# Substitutions in a minibinder against a Rhipicephalus lipocalin

The target is a lipocalin from Rhipicephalus, possibly a single domain of the protein.

Target sequence: MARFLCTYEPIWLYNTTASADRKCEVDEMKMINRLSVILMRSYYENGRKVSAYIQGTFDSSDRKRMFITIPSAAKAIVQSVTEDLMYLSKRLRCAVVRITVLPGLQAAGPEIIYDLRVRNFSLSRGPSKGCKNKFAKLATRSSRIYESKCQDILSTKIEQQLIIQGKEVPRNDHLR

Starting binder sequence: MVILDGDKPSVVAAELDSEEMAKSFLSILRSFLRDYKEYLGPDWKITVEAEKSKDKDGNRIVIIHIDIKRKDDN

This is the structural model for those sequences.
């Protein structure tokens, strides 16, 4: 999971098995270390741009798994969100992710969602065959979320970007 | 956008839409850095300071200074 997220490229939601209420969903990595990542997630919902910071904590025993925390959630109600990397393309162009939500929307058990996520510069060629094939095997039905006009969300005033004044590490190496 | 790796000092600046977004980011950042300090161990100190500023176009920004240092530094 960390290898895919460790990039300056926006990461787009290309396809999902979730409901299509969110349009143009994109993640931007703001900070990452060996333990966790801070992402800014933006999307259109009911024609309005929504942005939120989320924290992903990497599972120390399973490099494919990440636990999601959203800071605006009510502290009295615990909703568990985990992401599992089901497939990662060799050049890190795209990934297939399983999202497990507990309790689900109807509180009847876990809700399982599959996402096909694509790094920004890989959009012109689209997701790799490996990503498309893996997503198709897992997704009985899905919605295409990304389209070229979605790029406009990155320049909208509601979307704020973290300006970082520090040294960058040129590799995805959290220690030296 | 910052990759935190070991003992290098880091400075992070954030341009934020609203006070609510700034509070949200700082809350996550505190949790993120607390966990990282625990990983690094007791010989390490992480210092965080926030500074209100403006960019070249006059937009309000928050500059967040993050220093990661060993405690026995003279």
């Amino acid at each position: 999971m960390a290898r895919f997220l460790c990039t300056y490229e926006p990461i787009w939601l290309y396809n999902t098995t979730a409901s299509a209420d969110r349009k143009c969903e994109v993640d931007e990595m703001k900070m990452i270390n060996r333990l966790s990542v801070i992402l800014m997630r933006s999307y259109y919902e009911n024609g309005r741009k929504v942005s939120a910071y989320i924290q992903g904590t990497f599972d120390s025993s399973d490099r494919k798994r990440m636990f999601i925390t959203i800071p605006s959630a009510a502290k009295a109600i615990v909703q568990s969100v985990t992401e599992d990397l089901m497939y990662l393309s060799k050049r890190l162009r795209c990934a297939v992710v399983r999202i497990t939500v507990l309790p689900g929307l109807q509180a009847a058990g876990p809700e399982i969602i599959y996402d096909l996520r694509v790094r920004n510069f890989s959009l012109s060629r689209g997701p790799s065959k490996g990503c498309k094939n893996k997503f198709a095997k897992l997704a009985t039905r899905s919605s295409r979320i990304y389209e070229s006009k979605c790029q406009d969300i990155l320049s909208t005033k509601i979307e704020q970007q973290l300006i970082i004044q520090g040294k960058e590490v040129p590799r995805n190496d959290h220690l030296r | 956008m910052v990759i935190l790796d070991g003992d290098k000092p880091s400075v992070v600046a954030a341009e934020l839409d609203s006070e609510e977004m700034a509070k949200s980011f700082l809350s996550i950042l505190r949790s993120f850095l607390r966990d990282y300090k625990e990983y690094l161990g007791p010989d390490w100190k992480i210092t965080v300071e926030a500074e209100k500023s403006k960019d070249k176009d006059g937009n309000r920004i928050v500059i967040i200074h993050i220093d990661i240092k060993r405690k026995d530094d003279n």

All structures and binding changes here are computed rather than measured, and reflect how a structure prediction model rates each variant's interface.

## The binder's helix, second strand and loops

Q: What do E15Y and M21W together do to the starting binder?

A: Predicted binding is weaker, so the starting design stays. Binder M21, in the helix, lies against target S51 and Y53, while binder E15, on the second strand, only grazes target Q160. The mutant cannot be placed reliably on the target. Tryptophan may be too bulky beside target Y53, but either substitution could be responsible.

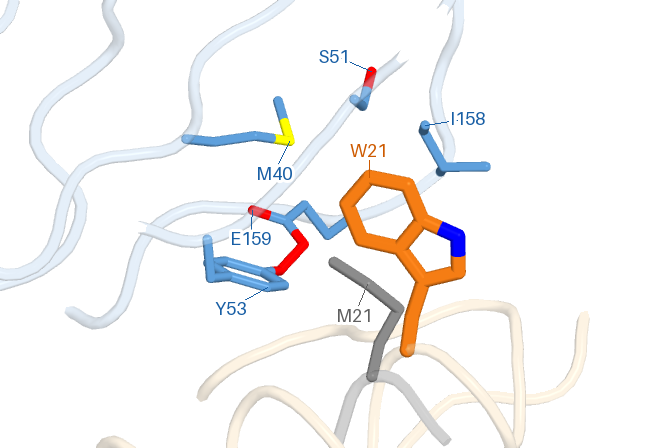
M21W near target M40, S51, Y53 and I158, with the old side chain in gray, the new one in orange and target residues in blue. Here and below, any dashes link polar atoms that lie close in one sampled model; the text counts only contacts that most of the models share.

Q: How does the loop substitution D7N fare?

A: Predicted binding is essentially unchanged, and D7N is not kept. Neither aspartate nor asparagine makes a lasting contact with the target, which suggests that this charge matters little to the interface.

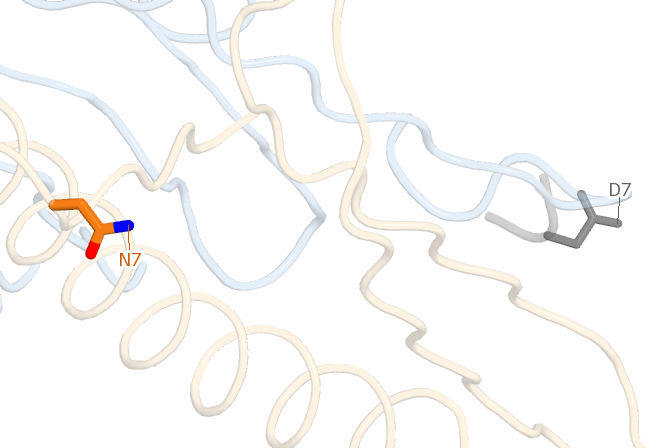
D7N, with the old binder overlaid on the new pose and no target residue near enough to draw.

Q: What follows from pairing A14I, on the second strand, with N74D, at the binder's C-terminus?

A: This mutant is expected to be a stronger binder and becomes the best design so far. Binder A14 brushes target Q161, whereas I14 has no consistent partner, and position 74 has none before or after. The binder settles differently, but the contacts do not explain the gain, and neither substitution can take the credit alone.

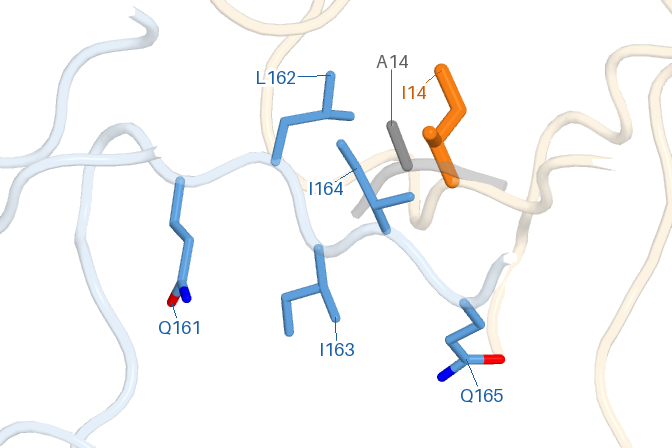
A14I beside the target stretch from Q161 to Q165.

Q: What happens when Y36L replaces a helix tyrosine with leucine?

A: The mutant is predicted to bind far more weakly and is discarded. Binder Y36 rests against target N33, and with leucine no dependable binding arrangement emerges. A flat ring can lie along an asparagine's amide, a fit that a branched aliphatic side chain may not reproduce.

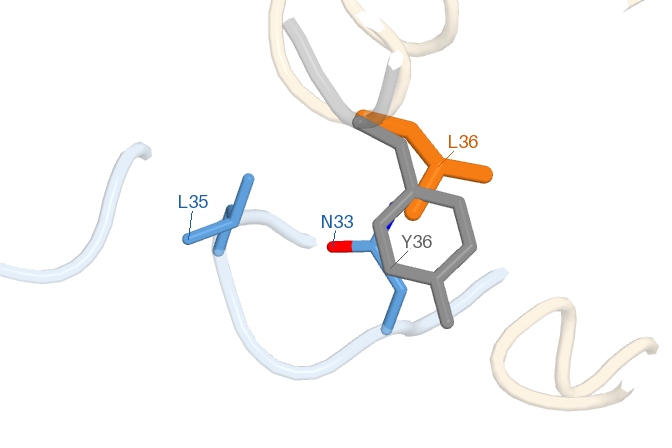
Y36L with target N33 and L35.

Q: M21V and S31G both shorten helix side chains. What is their joint effect?

A: Predicted binding stays about level, and neither is carried forward. Binder M21 touches target S51, Y53 and Q161, while valine reaches only Y53. Glycine gives up the hydrogen bond from binder S31 to target Q55. As the binder moves, its V12 also leaves target M31 and its I28 leaves target P71. These contacts appear dispensable, unless one substitution offsets the other.

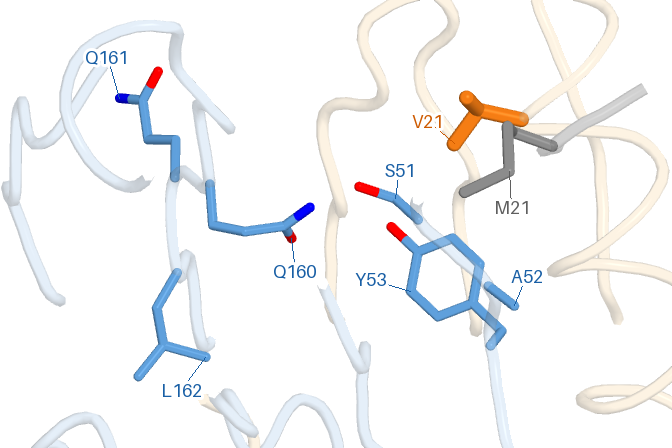
M21V among target S51, Y53, Q161 and their neighbors.

## The hydrophobic center and the paired strand

Q: How does the binder respond to F25I in its helix?

A: Predicted binding is much weaker, so F25 stays. The phenylalanine spans target I38 and Y53, but isoleucine retains only Y53. The repositioned binder brings its I14 against target Y53 and its E15 against target I158, without making up the loss. The ring's reach is probably needed to cover this hydrophobic patch.

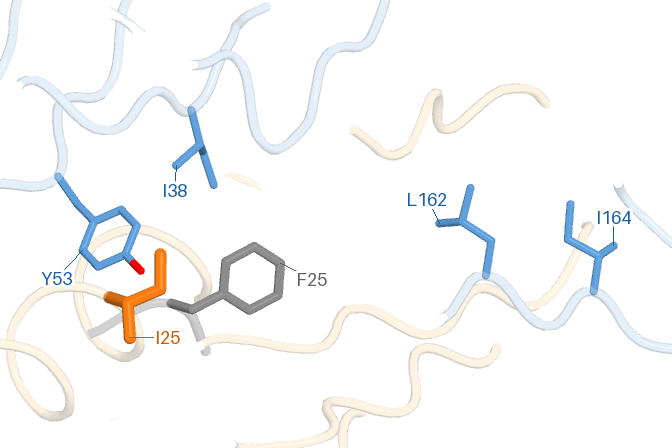
F25I with target I38, Y53, L162 and I164.

Q: What comes of V11G, on the second strand, combined with F32W, in the helix?

A: The pair is predicted to weaken binding greatly and is dropped. Binder F32 nestles among target M31, I32, N33, S36, V37 and I38, while binder V11 has no regular partner. The mutant's placement is too uncertain to read new contacts. Tryptophan might overfill the site and glycine might loosen the strand, but their effects cannot be separated.

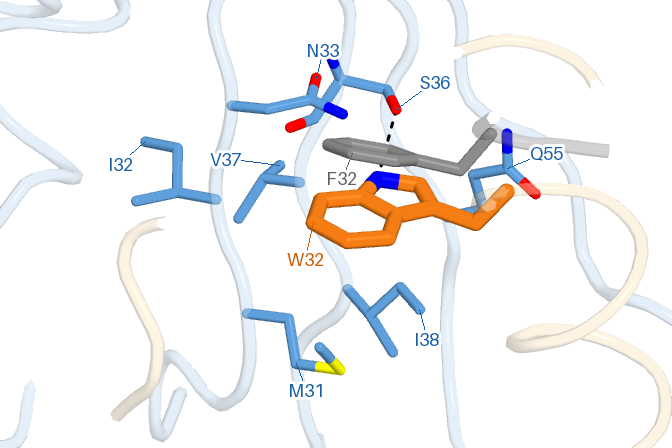
F32W amid target M31 to N33, S36 to I38, and Q55.

Q: What does L4W do on the binder's first strand?

A: This mutant is expected to be a weaker binder, and leucine is retained. The backbone hydrogen bond to target I32 survives, but the side chain trades target M31 for N33. The binder also moves, bringing its V11 against target I163. Leucine against methionine is a good nonpolar match, and losing it plausibly costs more than the new contacts return.

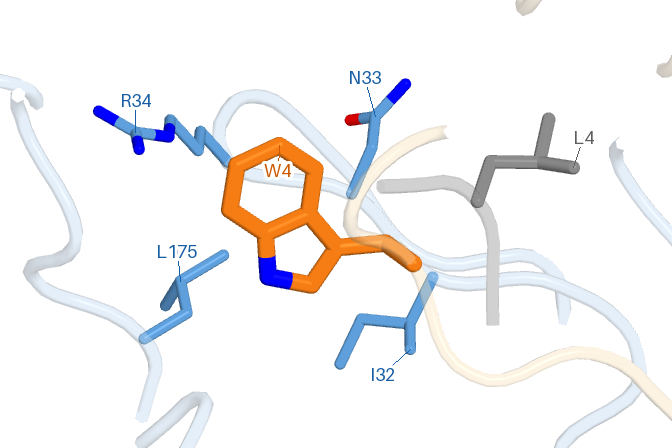
L4W near target I32, N33, R34 and L175, with the old binder overlaid on the new pose.

Q: What is the result of I28D in the middle of the helix?

A: Predicted binding is far weaker, and the substitution is rejected. Binder I28 lies across target I38, Y53, I54, Q55 and P71, whereas the aspartate mutant has no trustworthy modelled position. Burying a carboxylate on this largely nonpolar surface would strip away its water without supplying a countercharge, a likely reason for the loss.

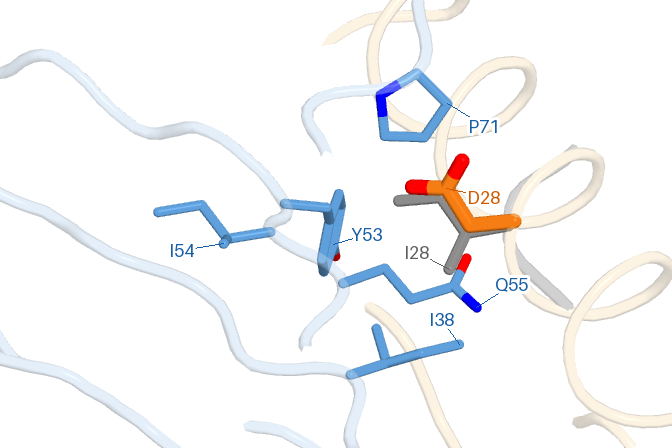
I28D facing target I38, Y53, I54, Q55 and P71.

Q: And what is the result of I28V at the same position?

A: The mutant is predicted to bind more tightly and is now the best design so far. Valine keeps target I38, Y53, Q55 and P71 but releases I54. In the adjusted pose, binder V2 meets target L162 and binder V11 meets target Q165, while binder V12 and Y39 lose target M31 and R34, respectively. A side chain that is still nonpolar but a little smaller may let the helix seat better.

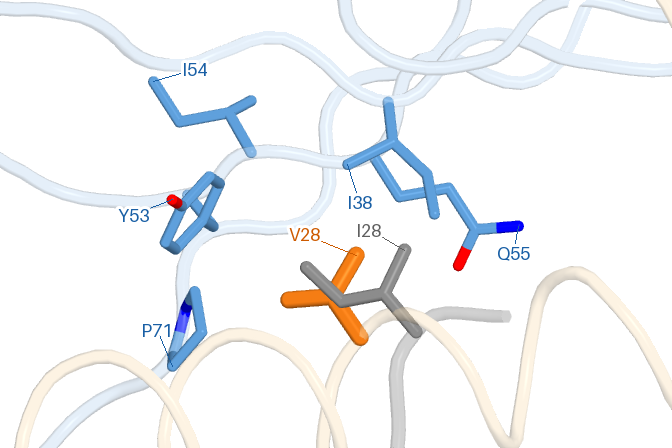
I28V facing target I38, Y53, I54, Q55 and P71.

## The helix beside the target's N33 to S36 turn

Q: How does D35Q in the binder's helix affect binding?

A: It is predicted to weaken binding, so D35 remains. The aspartate only skims target L35 and Q55. Glutamine forms hydrogen bonds to target S36, Q55 and T57, and binder Y39 regains target R34. These added contacts do not account for the result, although exposed hydrogen bonds often yield little because they replace bonds to water.

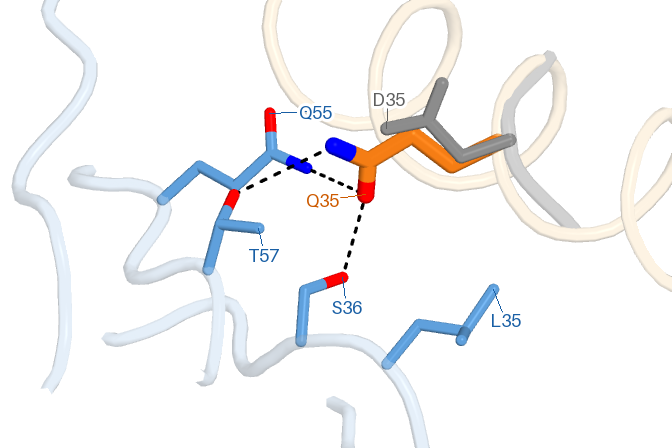
D35Q with target L35, S36, Q55 and T57.

Q: What happens when Y36Q puts an amide in place of the tyrosine ring?

A: The mutant is expected to be a much weaker binder and is set aside. Tyrosine sits against target N33, but glutamine makes only glancing contact with target N33 and L35. The binder shifts, gaining a salt bridge from its D5 to target R34 and a hydrogen bond from its D35 to target Q55, while its V2 loses target L162. Since neither leucine nor glutamine replaces tyrosine, the ring itself probably matters.

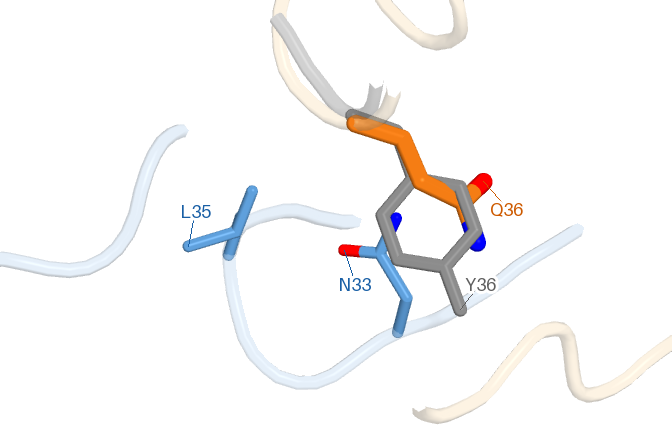
Y36Q by target N33 and L35, with the old binder overlaid on the new pose.

Q: How does F32I fare as a single substitution?

A: It is predicted to weaken binding sharply, and F32 is kept. Isoleucine holds on to target S36, V37 and I38 and adds Q55, but loses target M31, I32 and N33. With the binder displaced, its E15 contacts target K157 and hydrogen-bonds to the backbone of target I158, and its Y36 meets target L35. Phenylalanine seems valuable because it bridges the strands on both sides of the target's turn.

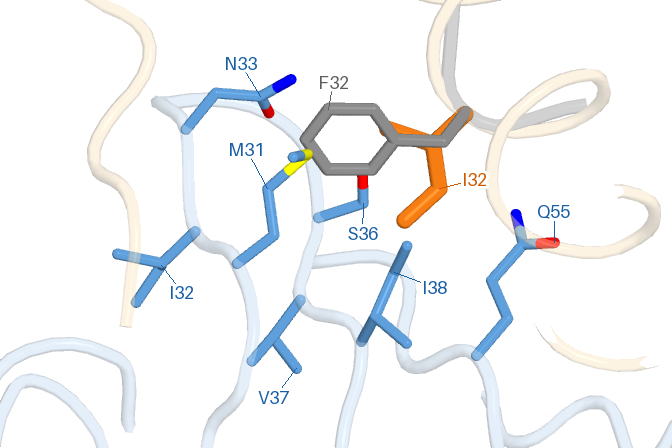
F32I amid target M31 to N33, S36 to I38, and Q55.

## The binder's loops and the length of its helix

Q: What do the loop substitutions D17E and K56E do together?

A: Predicted binding is much the same, and neither is adopted. Binder D17 has no stable partner, E17 just reaches target K157, and binder position 56 stays unengaged. The pose changes so that binder I3 gains target C6, while binder M1, V2 and V11 lose target K30, L162 and Q165, respectively. Both loop positions appear peripheral.

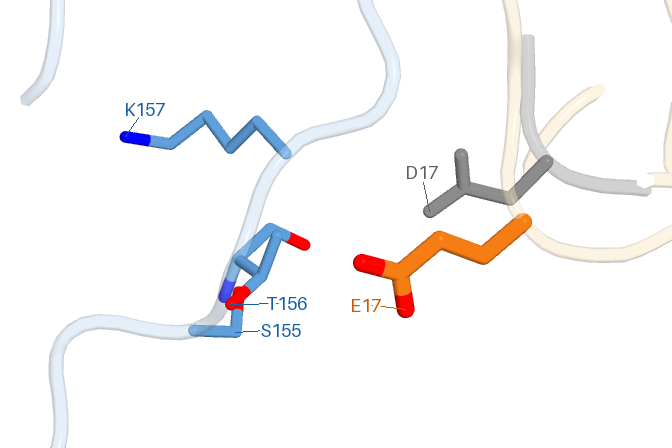
D17E near target S155, T156 and K157.

Q: What follows when M21E places a charge early in the helix?

A: Predicted binding is stronger, making this the best design so far. Methionine lies against target S51 and Y53. Glutamate stays against Y53, adds a hydrogen bond to it and contacts target I158, although binder V2 and V11 slip away from target L162 and Q165. It may suit this edge because its methylenes can lean on the tyrosine while its carboxylate accepts a hydrogen bond, a combination that valine and tryptophan lack.

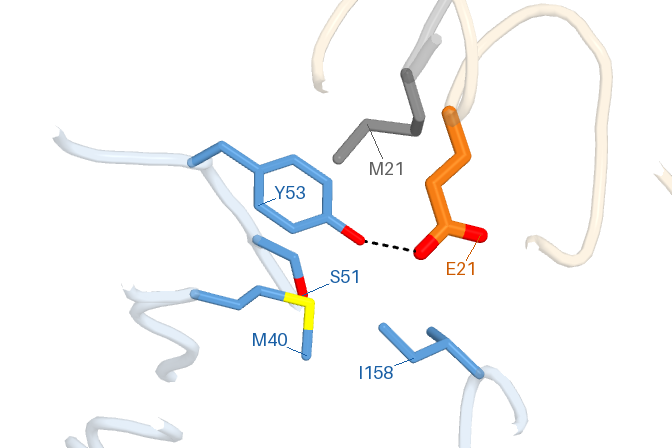
M21E with target M40, S51, Y53 and I158.

Q: With binder E21 in place, what does V28I do?

A: The mutant is predicted to bind more weakly, so valine stays. Binder V28 now touches target I38, Y53 and Q55. Isoleucine adds target I54 and P71, but the binder moves and its L29 loses target I38. This agrees with the earlier comparison and suggests that the extra carbon disturbs the seating of the helix.

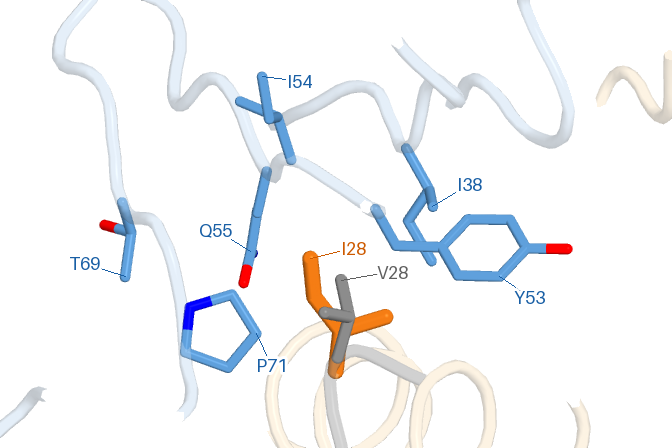
V28I with target I38, Y53, I54, Q55, T69 and P71.

Q: What is the effect of M1D and D5Y, on either side of the binder's first strand?

A: Predicted binding is far weaker, and both are discarded. Binder M1 fits among target T7, Y8, M29, K30 and I32, whereas aspartate, in an altered pose, scarcely reaches K30. Binder position 5 has no persistent contact in either form. Losing the methionine's packing is the likelier cause, though M1D is not tested alone.

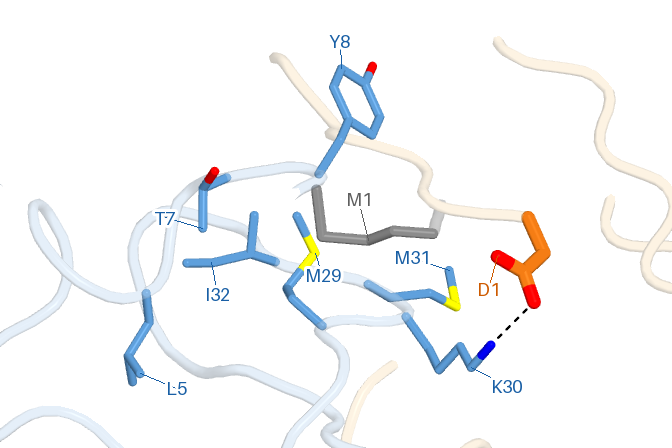
M1D among target T7, Y8, M29, K30, I32 and their neighbors.

Q: How does D35Y in the helix turn out?

A: This mutant is expected to be a weaker binder and is not kept. Aspartate lightly touches target L35 and Q55, and tyrosine is just as loosely placed by target L35 and T57. The binder shifts and its M1 loses target K30. Taken with D35Q, this hints that a short or negatively charged side chain is preferred, though the contacts give no clear reason.

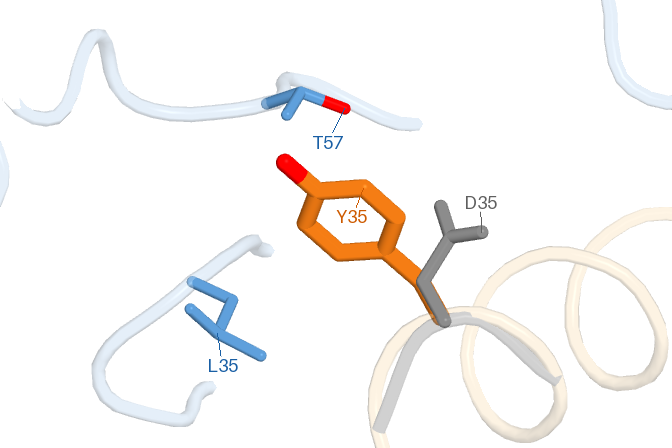
D35Y near target L35 and T57, with the old binder overlaid on the new pose.

## The whole interface

The best design overall carries A14I, M21E, I28V and N74D. It is predicted to bind far more tightly than the starting binder, and its interface is modelled with confidence.

Final binder sequence: MVILDGDKPSVVAIELDSEEEAKSFLSVLRSFLRDYKEYLGPDWKITVEAEKSKDKDGNRIVIIHIDIKRKDDD

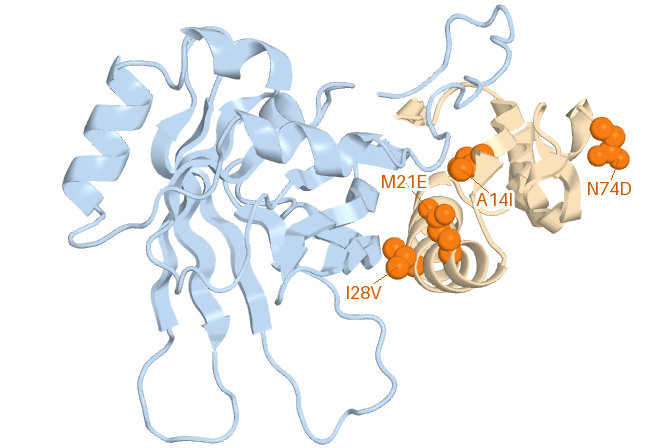
The final complex, with the target in pale blue, the binder in pale orange and side chains that differ from the start as orange spheres.

The predictions favor a binder that pairs a strand with the target and lays a helix across the adjoining sheet. On the strand, binder V2 and L4 make backbone hydrogen bonds along target K30 to I32. Leucine is preferred to tryptophan at binder position 4, against target M31, and methionine appears to suit position 1, beside target Y8 and M29. Binder I14 also touches target M31 in the final complex, though its benefit is never separated from that of N74D.

On the helix, the predictions favor aromatic rings at binder F25, F32 and Y36, a small nonpolar valine at 28, glutamate at 21 beside target Y53, and aspartate at 35. They argue against trading those rings for nonaromatic side chains, burying a charge at 28, or enlarging 28 or 35 simply to add contacts.